# Tuning a minibinder against a VapC toxin

Target sequence: MRYLLDTNVAIWLIAKPERLSGLTLERLGDTSNDLVVSAVSVVEVAIKRSLGKLDINERFIEELQAQDCRFLSVNVRHAWQVSSLPWIHRDPFDRLIVAQAQIEGATLVTSDRTLIDYDVQVLLV

Starting binder sequence: MSEAERELRRARRRFLILVRRGDLRGLARIGVRSPEDVLRRAEELYADDPSLITEAFREAIEEVREEFKRRRNQ

This is the structural model for those sequences.
Amino acid sequence: MRYLLDTNVAIWLIAKPERLSGLTLERLGDTSNDLVVSAVSVVEVAIKRSLGKLDINERFIEELQAQDCRFLSVNVRHAWQVSSLPWIHRDPFDRLIVAQAQIEGATLVTSDRTLIDYDVQVLLV
Amino acid sequence: MSEAERELRRARRRFLILVRRGDLRGLARIGVRSPEDVLRRAEELYADDPSLITEAFREAIEEVREEFKRRRNQ
Repeated sequence: MRYLLDTNVAIWLIAKPERLSGLTLERLGDTSNDLVVSAVSVVEVAIKRSLGKLDINERFIEELQAQDCRFLSVNVRHAWQVSSLPWIHRDPFDRLIVAQAQIEGATLVTSDRTLIDYDVQVLLV
Repeated sequence: MSEAERELRRARRRFLILVRRGDLRGLARIGVRSPEDVLRRAEELYADDPSLITEAFREAIEEVREEFKRRRNQ
């Protein structure tokens, strides 16, 4: 299965893995599942870090790669898919990540219950 | 990325997740059955760059080591 981690889950995986349940960790540790992090999440982290709003290691990308996470670029199809999303949620980072999950056929891994209402498979953590 | 690098990253993922879960049975299945095995495996997997073990996972490694010690003494 392909898991697209939202920004918070990616941060928790490397910095606060105690925030993840034992069942979630079991699924994320199963190497038959692909772990994917969006470039959108990297942008969000970079912005927050540059503003002093997130204390995260400068090696964030390398730490995710060491955990067998792969990165997903944003392409034109991902970007345009946002136009088809209902207005359930207004955060443009989250809307892009949902659109990417739809296009890539990925299961979105998130703690945000409002994202359940999108047309995407969700693993709620 | 080479096949060896991919295999190393998968081994790191499995090891650290099992450690964080405190899953001693899962660790035993990958050959980690003692406090000494936990440290040896971490050193093997991260020999080229130990700083890739985050502080959160170093804490989890120590917790698992202590659990193995407690079970040895029972």

The target is a VapC family toxin from a Brevundimonas type II toxin-antitoxin system. The site is mostly helical, mixing nonpolar residues (Leu13, Ile14, Pro17, Leu25, Ala66) with acidic ones (Glu18, Glu26, Glu62, Glu63, Asp68). The 74-residue binder meets it through helix 1, a loop and helix 4. All structures and binding outcomes here are computed predictions, with no assay behind them.

Each variant mutates the running best, initially the starting binder.

## 1. A60Y

Ala60, in binder helix 4, has no steady target contact. Predicted annotation for A60Y: strongly affinity-reducing. The model cannot place this variant reliably, and the contacts offer no explanation.

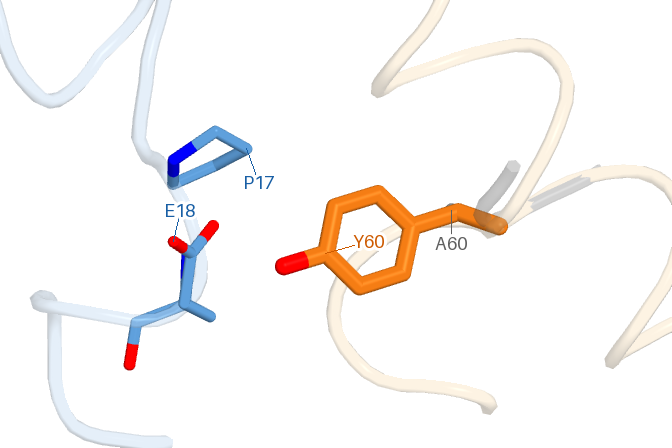
A60Y overlaid on the earlier pose near target Pro17 and Glu18, with the old side chain gray, the new one orange and target residues blue. Dashes in these pictures mark polar contacts in a single prediction; the description keeps to bonds found in a majority of the models.

## 2. R13Y

Arg13, in binder helix 1, hydrogen-bonds to the target backbone at Leu28, Asp30 and Asn33 and forms a salt bridge with target Asp68. R13Y is a large predicted loss for binding. No dependable pose emerges, probably because tyrosine lacks arginine's charge and branching hydrogen-bond donors.

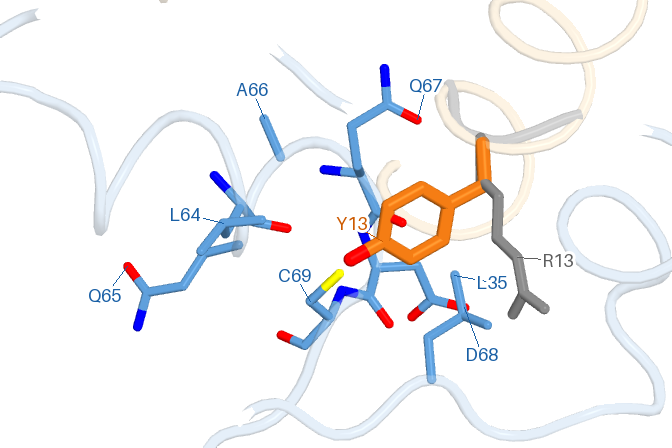
R13Y overlaid on the earlier pose near target Leu35, Gln67 and Asp68.

## 3. R9I

Binder Arg9, in helix 1, rests against target Gln65 and Asp68. Predicted binding after R9I is far worse than that of the running best. The placement becomes uncertain; a short, nonpolar side chain may suit these polar neighbors poorly.

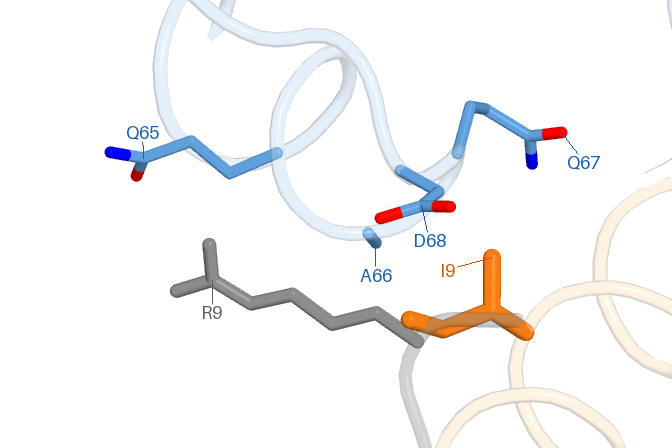
R9I beside target Gln65 and Asp68.

## 4. R12D + R21Q + D49E

Binder Arg12 grazes target Ala66, Arg21 lies against target Leu25 and Glu26, and the loop's Asp49 pairs with target Arg59. Checked in silico, this looks like a major downgrade, with no trustworthy pose. Removing positive charge near an acidic surface could hurt, but no mutation is isolated.

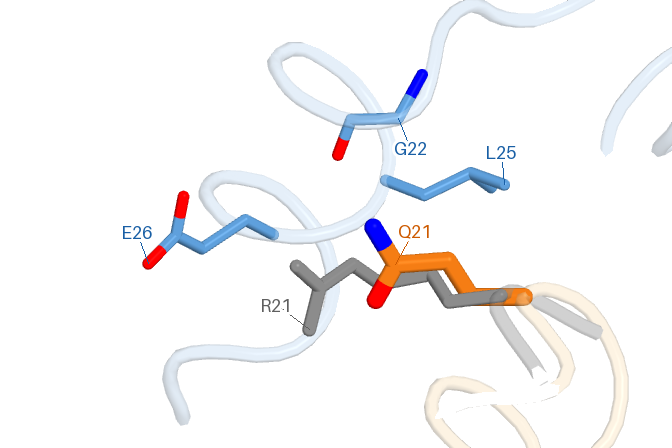
R21Q overlaid on the earlier pose near target Gly22, Leu25 and Glu26.

## 5. R13K

Lysine keeps the charge with which binder Arg13 engages target Asp68. Predicted call: greatly reduces binding. The model finds no settled arrangement. Charge alone seems insufficient, perhaps because lysine's single amino group cannot span the backbone carbonyls that arginine's flat guanidinium reaches.

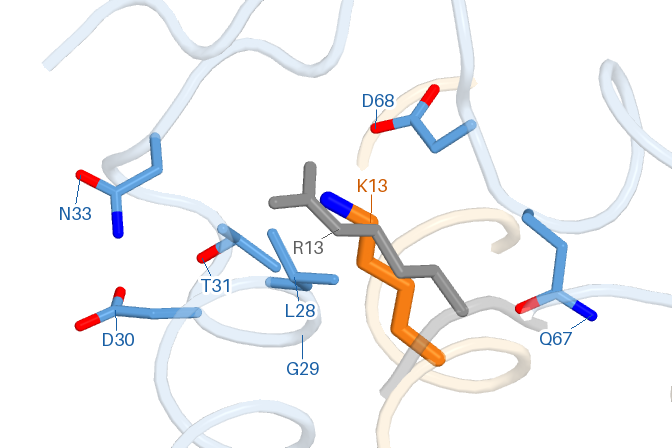
R13K near target Leu28, Asp30, Asn33 and Asp68.

## 6. R10Y

Binder Arg10, in helix 1, leans on target Thr31. Predicted annotation for R10Y: strongly affinity-reducing. The complex is left uncertain. Losing a positive charge near target Asp68 may matter, though the original contact hardly explains so large a drop.

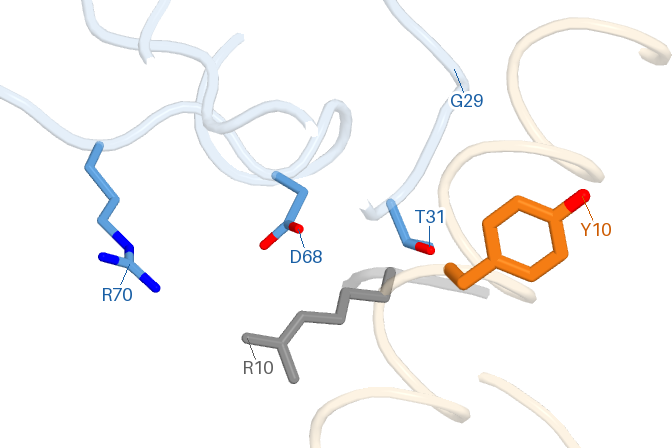
R10Y near target Thr31, Asp68 and Arg70.

## 7. R6P + R12V + L16N

In binder helix 1, Arg6 sits near the like-charged target Arg70, while Arg12 and Leu16 brush target Ala66 and Gln67, respectively. The combination is a large predicted loss for binding and yields no reliable pose. Proline can disrupt a helix, and valine and asparagine are poor helix formers, so any of them could contribute.

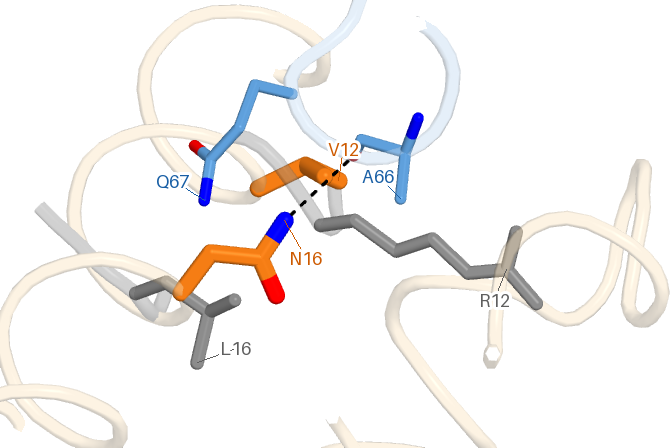
L16N and R12V near target Ala66 and Gln67.

## 8. L16Y + R21K

Binder Leu16 only skims target Gln67, and Arg21 contacts target Leu25 and Glu26. Predicted binding after L16Y + R21K is better than that of the running best, and both mutations carry forward.

Tyr16 lies against target Gln67 and hydrogen-bonds to the target backbone at Leu13 and Ile14, while Lys21 retains Leu25. Binder Arg20 gains a salt bridge with target Glu18, though binder Thr54 loses its bond to target Ile14. A ring with a polar tip plausibly fills this spot better, but the mutations share the credit.

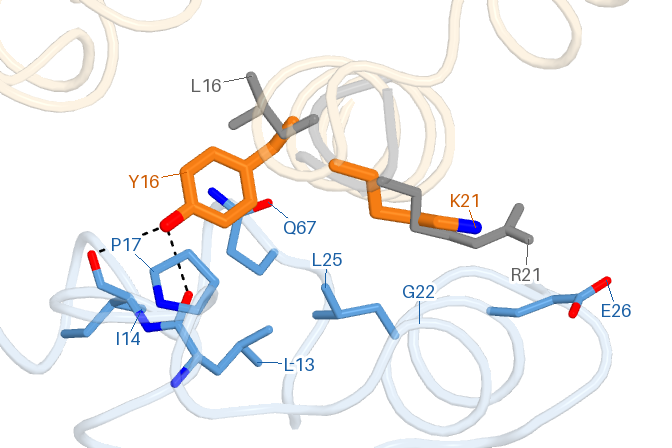
L16Y and R21K near target Leu13, Ile14, Leu25 and Gln67.

## 9. L52Y

Leu52, in the binder loop, nestles against target Glu62, Glu63 and Ala66. In silico, L52Y looks like a major downgrade. Tyr52 keeps Glu62 and Ala66 but loses Glu63, and the salt bridges from binder Asp49 to target Arg59 and binder Arg20 to target Glu18 disappear. The larger ring may displace the loop.

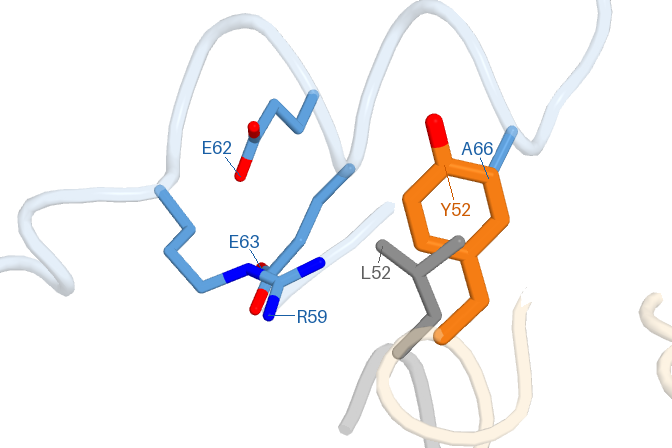
L52Y near target Arg59, Glu62, Glu63 and Ala66.

## 10. R6W + R9K + R13M

Binder Arg6, Arg9 and Arg13 all contact target Asp68 in the running best, Arg6 and Arg13 through salt bridges. Predicted call: greatly reduces binding. No credible pose remains. Given the earlier variants, losing Arg13's hydrogen bonds could suffice, although the other mutations may contribute.

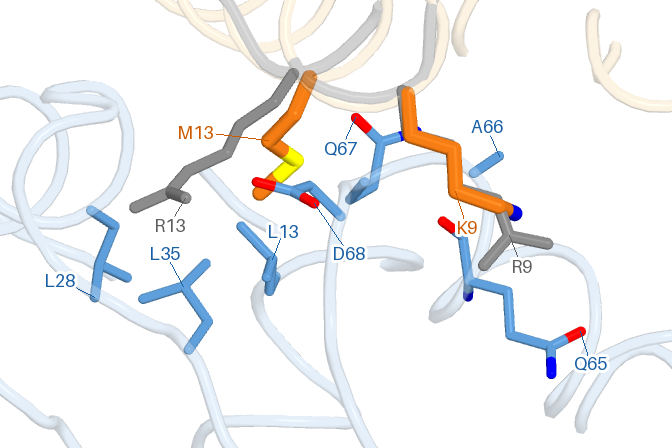
R13M and R9K overlaid on the earlier pose near target Leu28, Leu35, Gln65 and Asp68.

## 11. R20L

Binder Arg20, in helix 1, touches target Pro17 and forms a salt bridge with target Glu18. Predicted annotation for R20L: affinity-enhancing. It joins the running best.

Leu20 gives up the salt bridge and sits against target Pro17 and Leu25. Elsewhere, binder Tyr46 gains a hydrogen bond to target Gln67, while Tyr16 loses its bond to target Ile14. Covering a nonpolar patch is probably worth more here than an ion pair that competes with water.

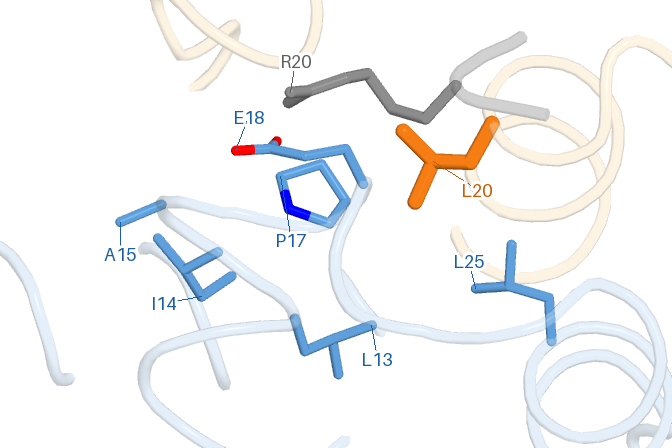
R20L near target Pro17, Glu18 and Leu25.

## 12. R12M

Binder Arg12 now rests on target Ala66. R12M is a large predicted loss for binding, leaving the placement unresolved. Methionine could supply similar packing, so the contact does not explain this; arginine's charge may matter near target Asp68.

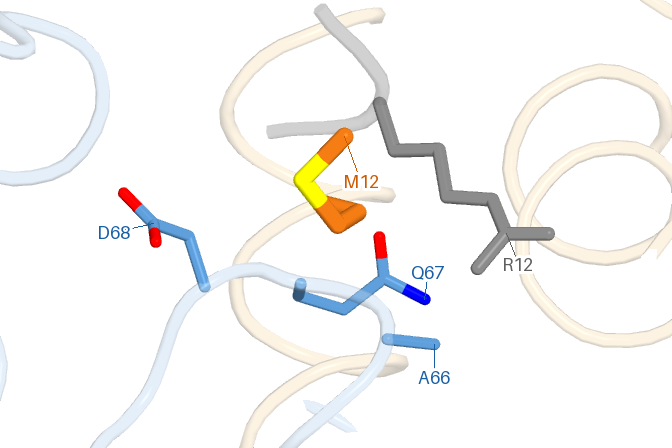
R12M overlaid on the earlier pose near target Ala66, Gln67 and Asp68.

## 13. Y16H + S51R + L52S

Binder Tyr16 contacts target Leu13 and Gln67, Ser51 hydrogen-bonds to target Arg59, and Leu52 covers target Glu62, Glu63 and Ala66. Predicted binding after these mutations is far worse than that of the running best, with no convincing pose. Arg51 may repel target Arg59, and Ser52 offers little packing surface, but the individual effects are unresolved.

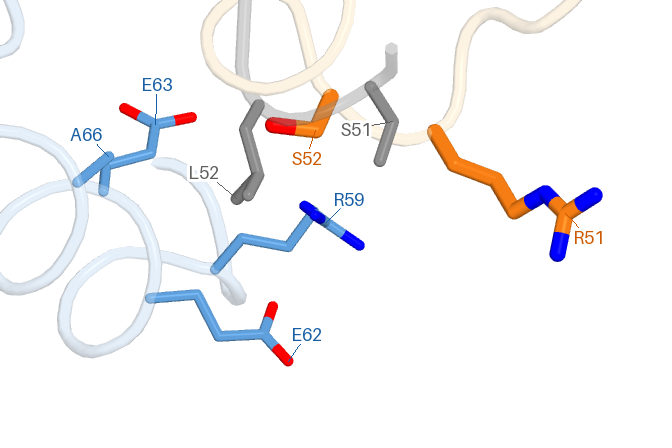
L52S and S51R near target Arg59, Glu62, Glu63 and Ala66.

## 14. Y16H + E59R + A60Y

Binder Tyr16 touches target Gln67 and hydrogen-bonds to the backbone of target Leu13; Glu59 and Ala60, in helix 4, have no steady target contact. In silico, this looks like an upgrade, and all three mutations carry forward.

His16 sits against target Leu13 and Gln67 and hydrogen-bonds to the latter. Tyr60 lies on target Pro17 and bonds to the backbone of target Glu18, which binder Arg59 just reaches. Binder Thr54 regains its bond to target Ile14.

Ring-on-proline packing and a friendlier charge near Glu18 may both help, though no mutation is isolated. A60Y alone fared badly in the starting binder, so its effect apparently depends on the surrounding sequence. Y16H's presence here also points to the loop mutations as the trouble in variant 13.

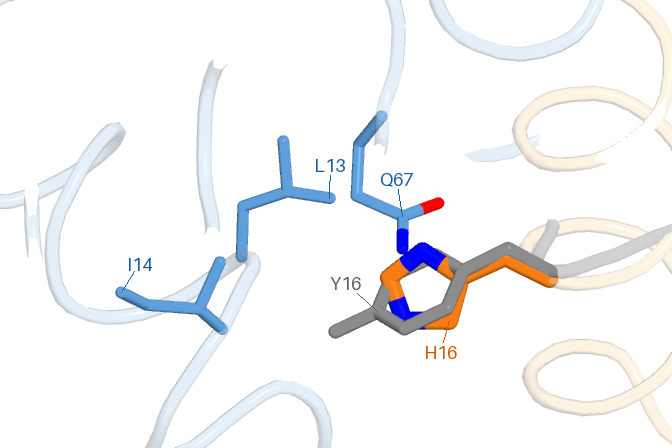
Y16H near target Leu13, Ile14 and Gln67.

## 15. R10K + R13N

Binder Arg10 now only brushes target Thr31 and Asp68, while Arg13 retains its backbone bonds and salt bridge. Predicted call: reduces binding. Lys10 grazes Asp68, and Asn13 bonds to the backbone of target Gln67 instead. Asparagine is probably too short to reach arginine's partners, though R10K may share the blame.

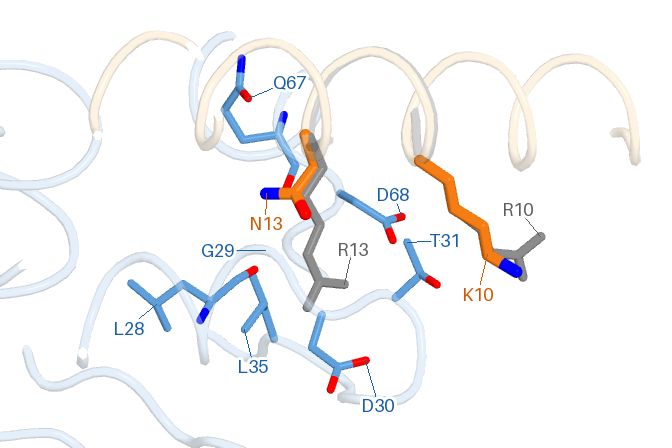
R13N and R10K near target Leu28, Asp30, Thr31, Gln67 and Asp68.

## 16. R13L

Besides its polar bonds, binder Arg13 lies against target Thr31, Leu35 and Asp68. Predicted annotation for R13L: affinity-reducing. Leu13 of the binder contacts target Leu35, Gln67 and Asp68 without hydrogen bonds or a salt bridge, and binder Ile17 loses target Leu28. Packing alone appears unable to replace arginine's polar network.

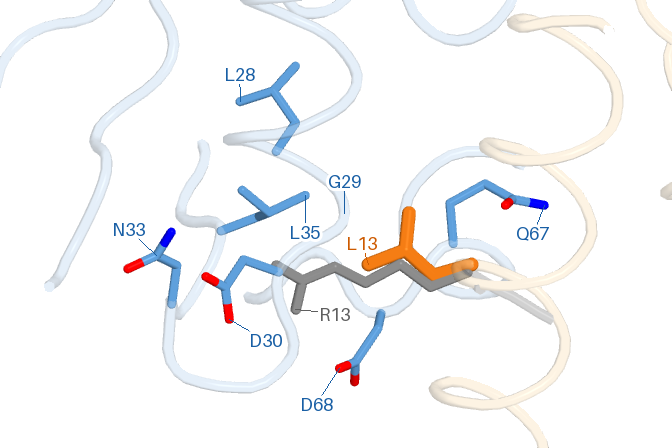
R13L near target Leu28, Asp30, Asn33, Leu35 and Asp68.

## 17. R12P + I17V

Binder Arg12 touches target Ala66, and Ile17 fits against target Leu25, Leu28 and Gly29. The pair is a large predicted loss for binding, with no reliable placement. Proline likely distorts helix 1 while removing Arg12's charge, and the smaller valine may loosen packing.

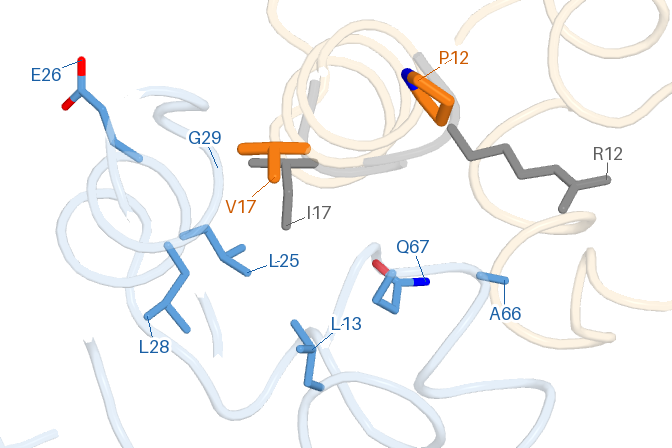
I17V and R12P near target Leu25, Leu28, Gly29 and Ala66.

## 18. R9H + T54I

Binder Arg9 contacts target Gln65 and Asp68; the loop's Thr54 touches target Glu63 and hydrogen-bonds to the backbone of target Ile14. Predicted binding after R9H + T54I is far worse than that of the running best. His9 bonds to the Gln65 backbone and touches Ala66 and Asp68, while Ile54 meets Ile14 and Glu63 without a hydrogen bond. Losing Arg9's charge, Thr54's hydroxyl or both may be responsible.

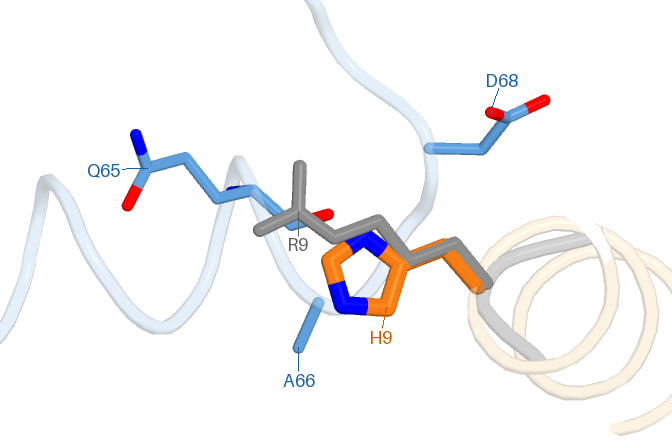
R9H near target Gln65, Ala66 and Asp68.

## The resulting design

The overall best is variant 14, which differs from the start by L16H + R20L + R21K + E59R + A60Y. Its interface is confidently modelled, and its predicted binding is far better than the starting binder's.

Final binder sequence: MSEAERELRRARRRFHILVLKGDLRGLARIGVRSPEDVLRRAEELYADDPSLITEAFRRYIEEVREEFKRRRNQ

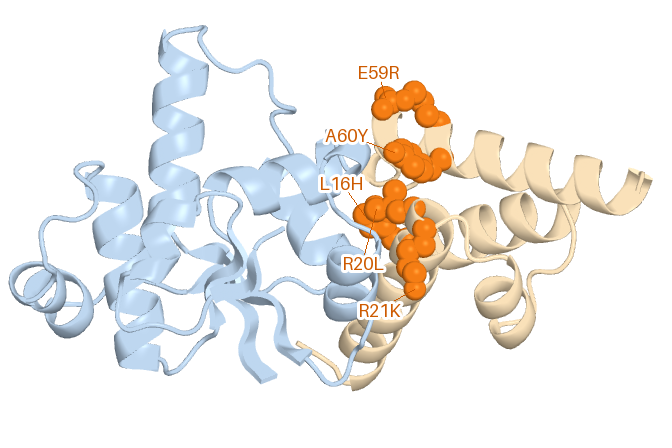
The final complex, with the target pale blue, the binder pale orange and side chains that differ from the start as orange spheres.

## What this target wants

The predictions favor arginine at binder position 13, bonding to the target backbone at Leu28, Asp30 and Asn33 and pairing with Asp68. No replacement tried, even lysine, matches it. They also favor keeping binder Arg9, Arg10 and Arg12 nearby.

The target's patch around Pro17, Leu25 and Leu28 is best served by nonpolar side chains, namely binder Ile17 and Leu20. A polar ring, histidine or tyrosine, suits binder position 16 beside target Leu13 and Gln67. Binder Lys21, Arg59 and Tyr60 are supported only in combinations.

In the binder loop, the predictions favor Asp49 and Ser51 facing target Arg59, a medium-sized nonpolar residue at 52, and Thr54's hydroxyl for the backbone of target Ile14. They argue against stripping the arginines around target Asp68 and enlarging Leu52 and, less directly, against proline in helix 1 or a positive charge facing target Arg59.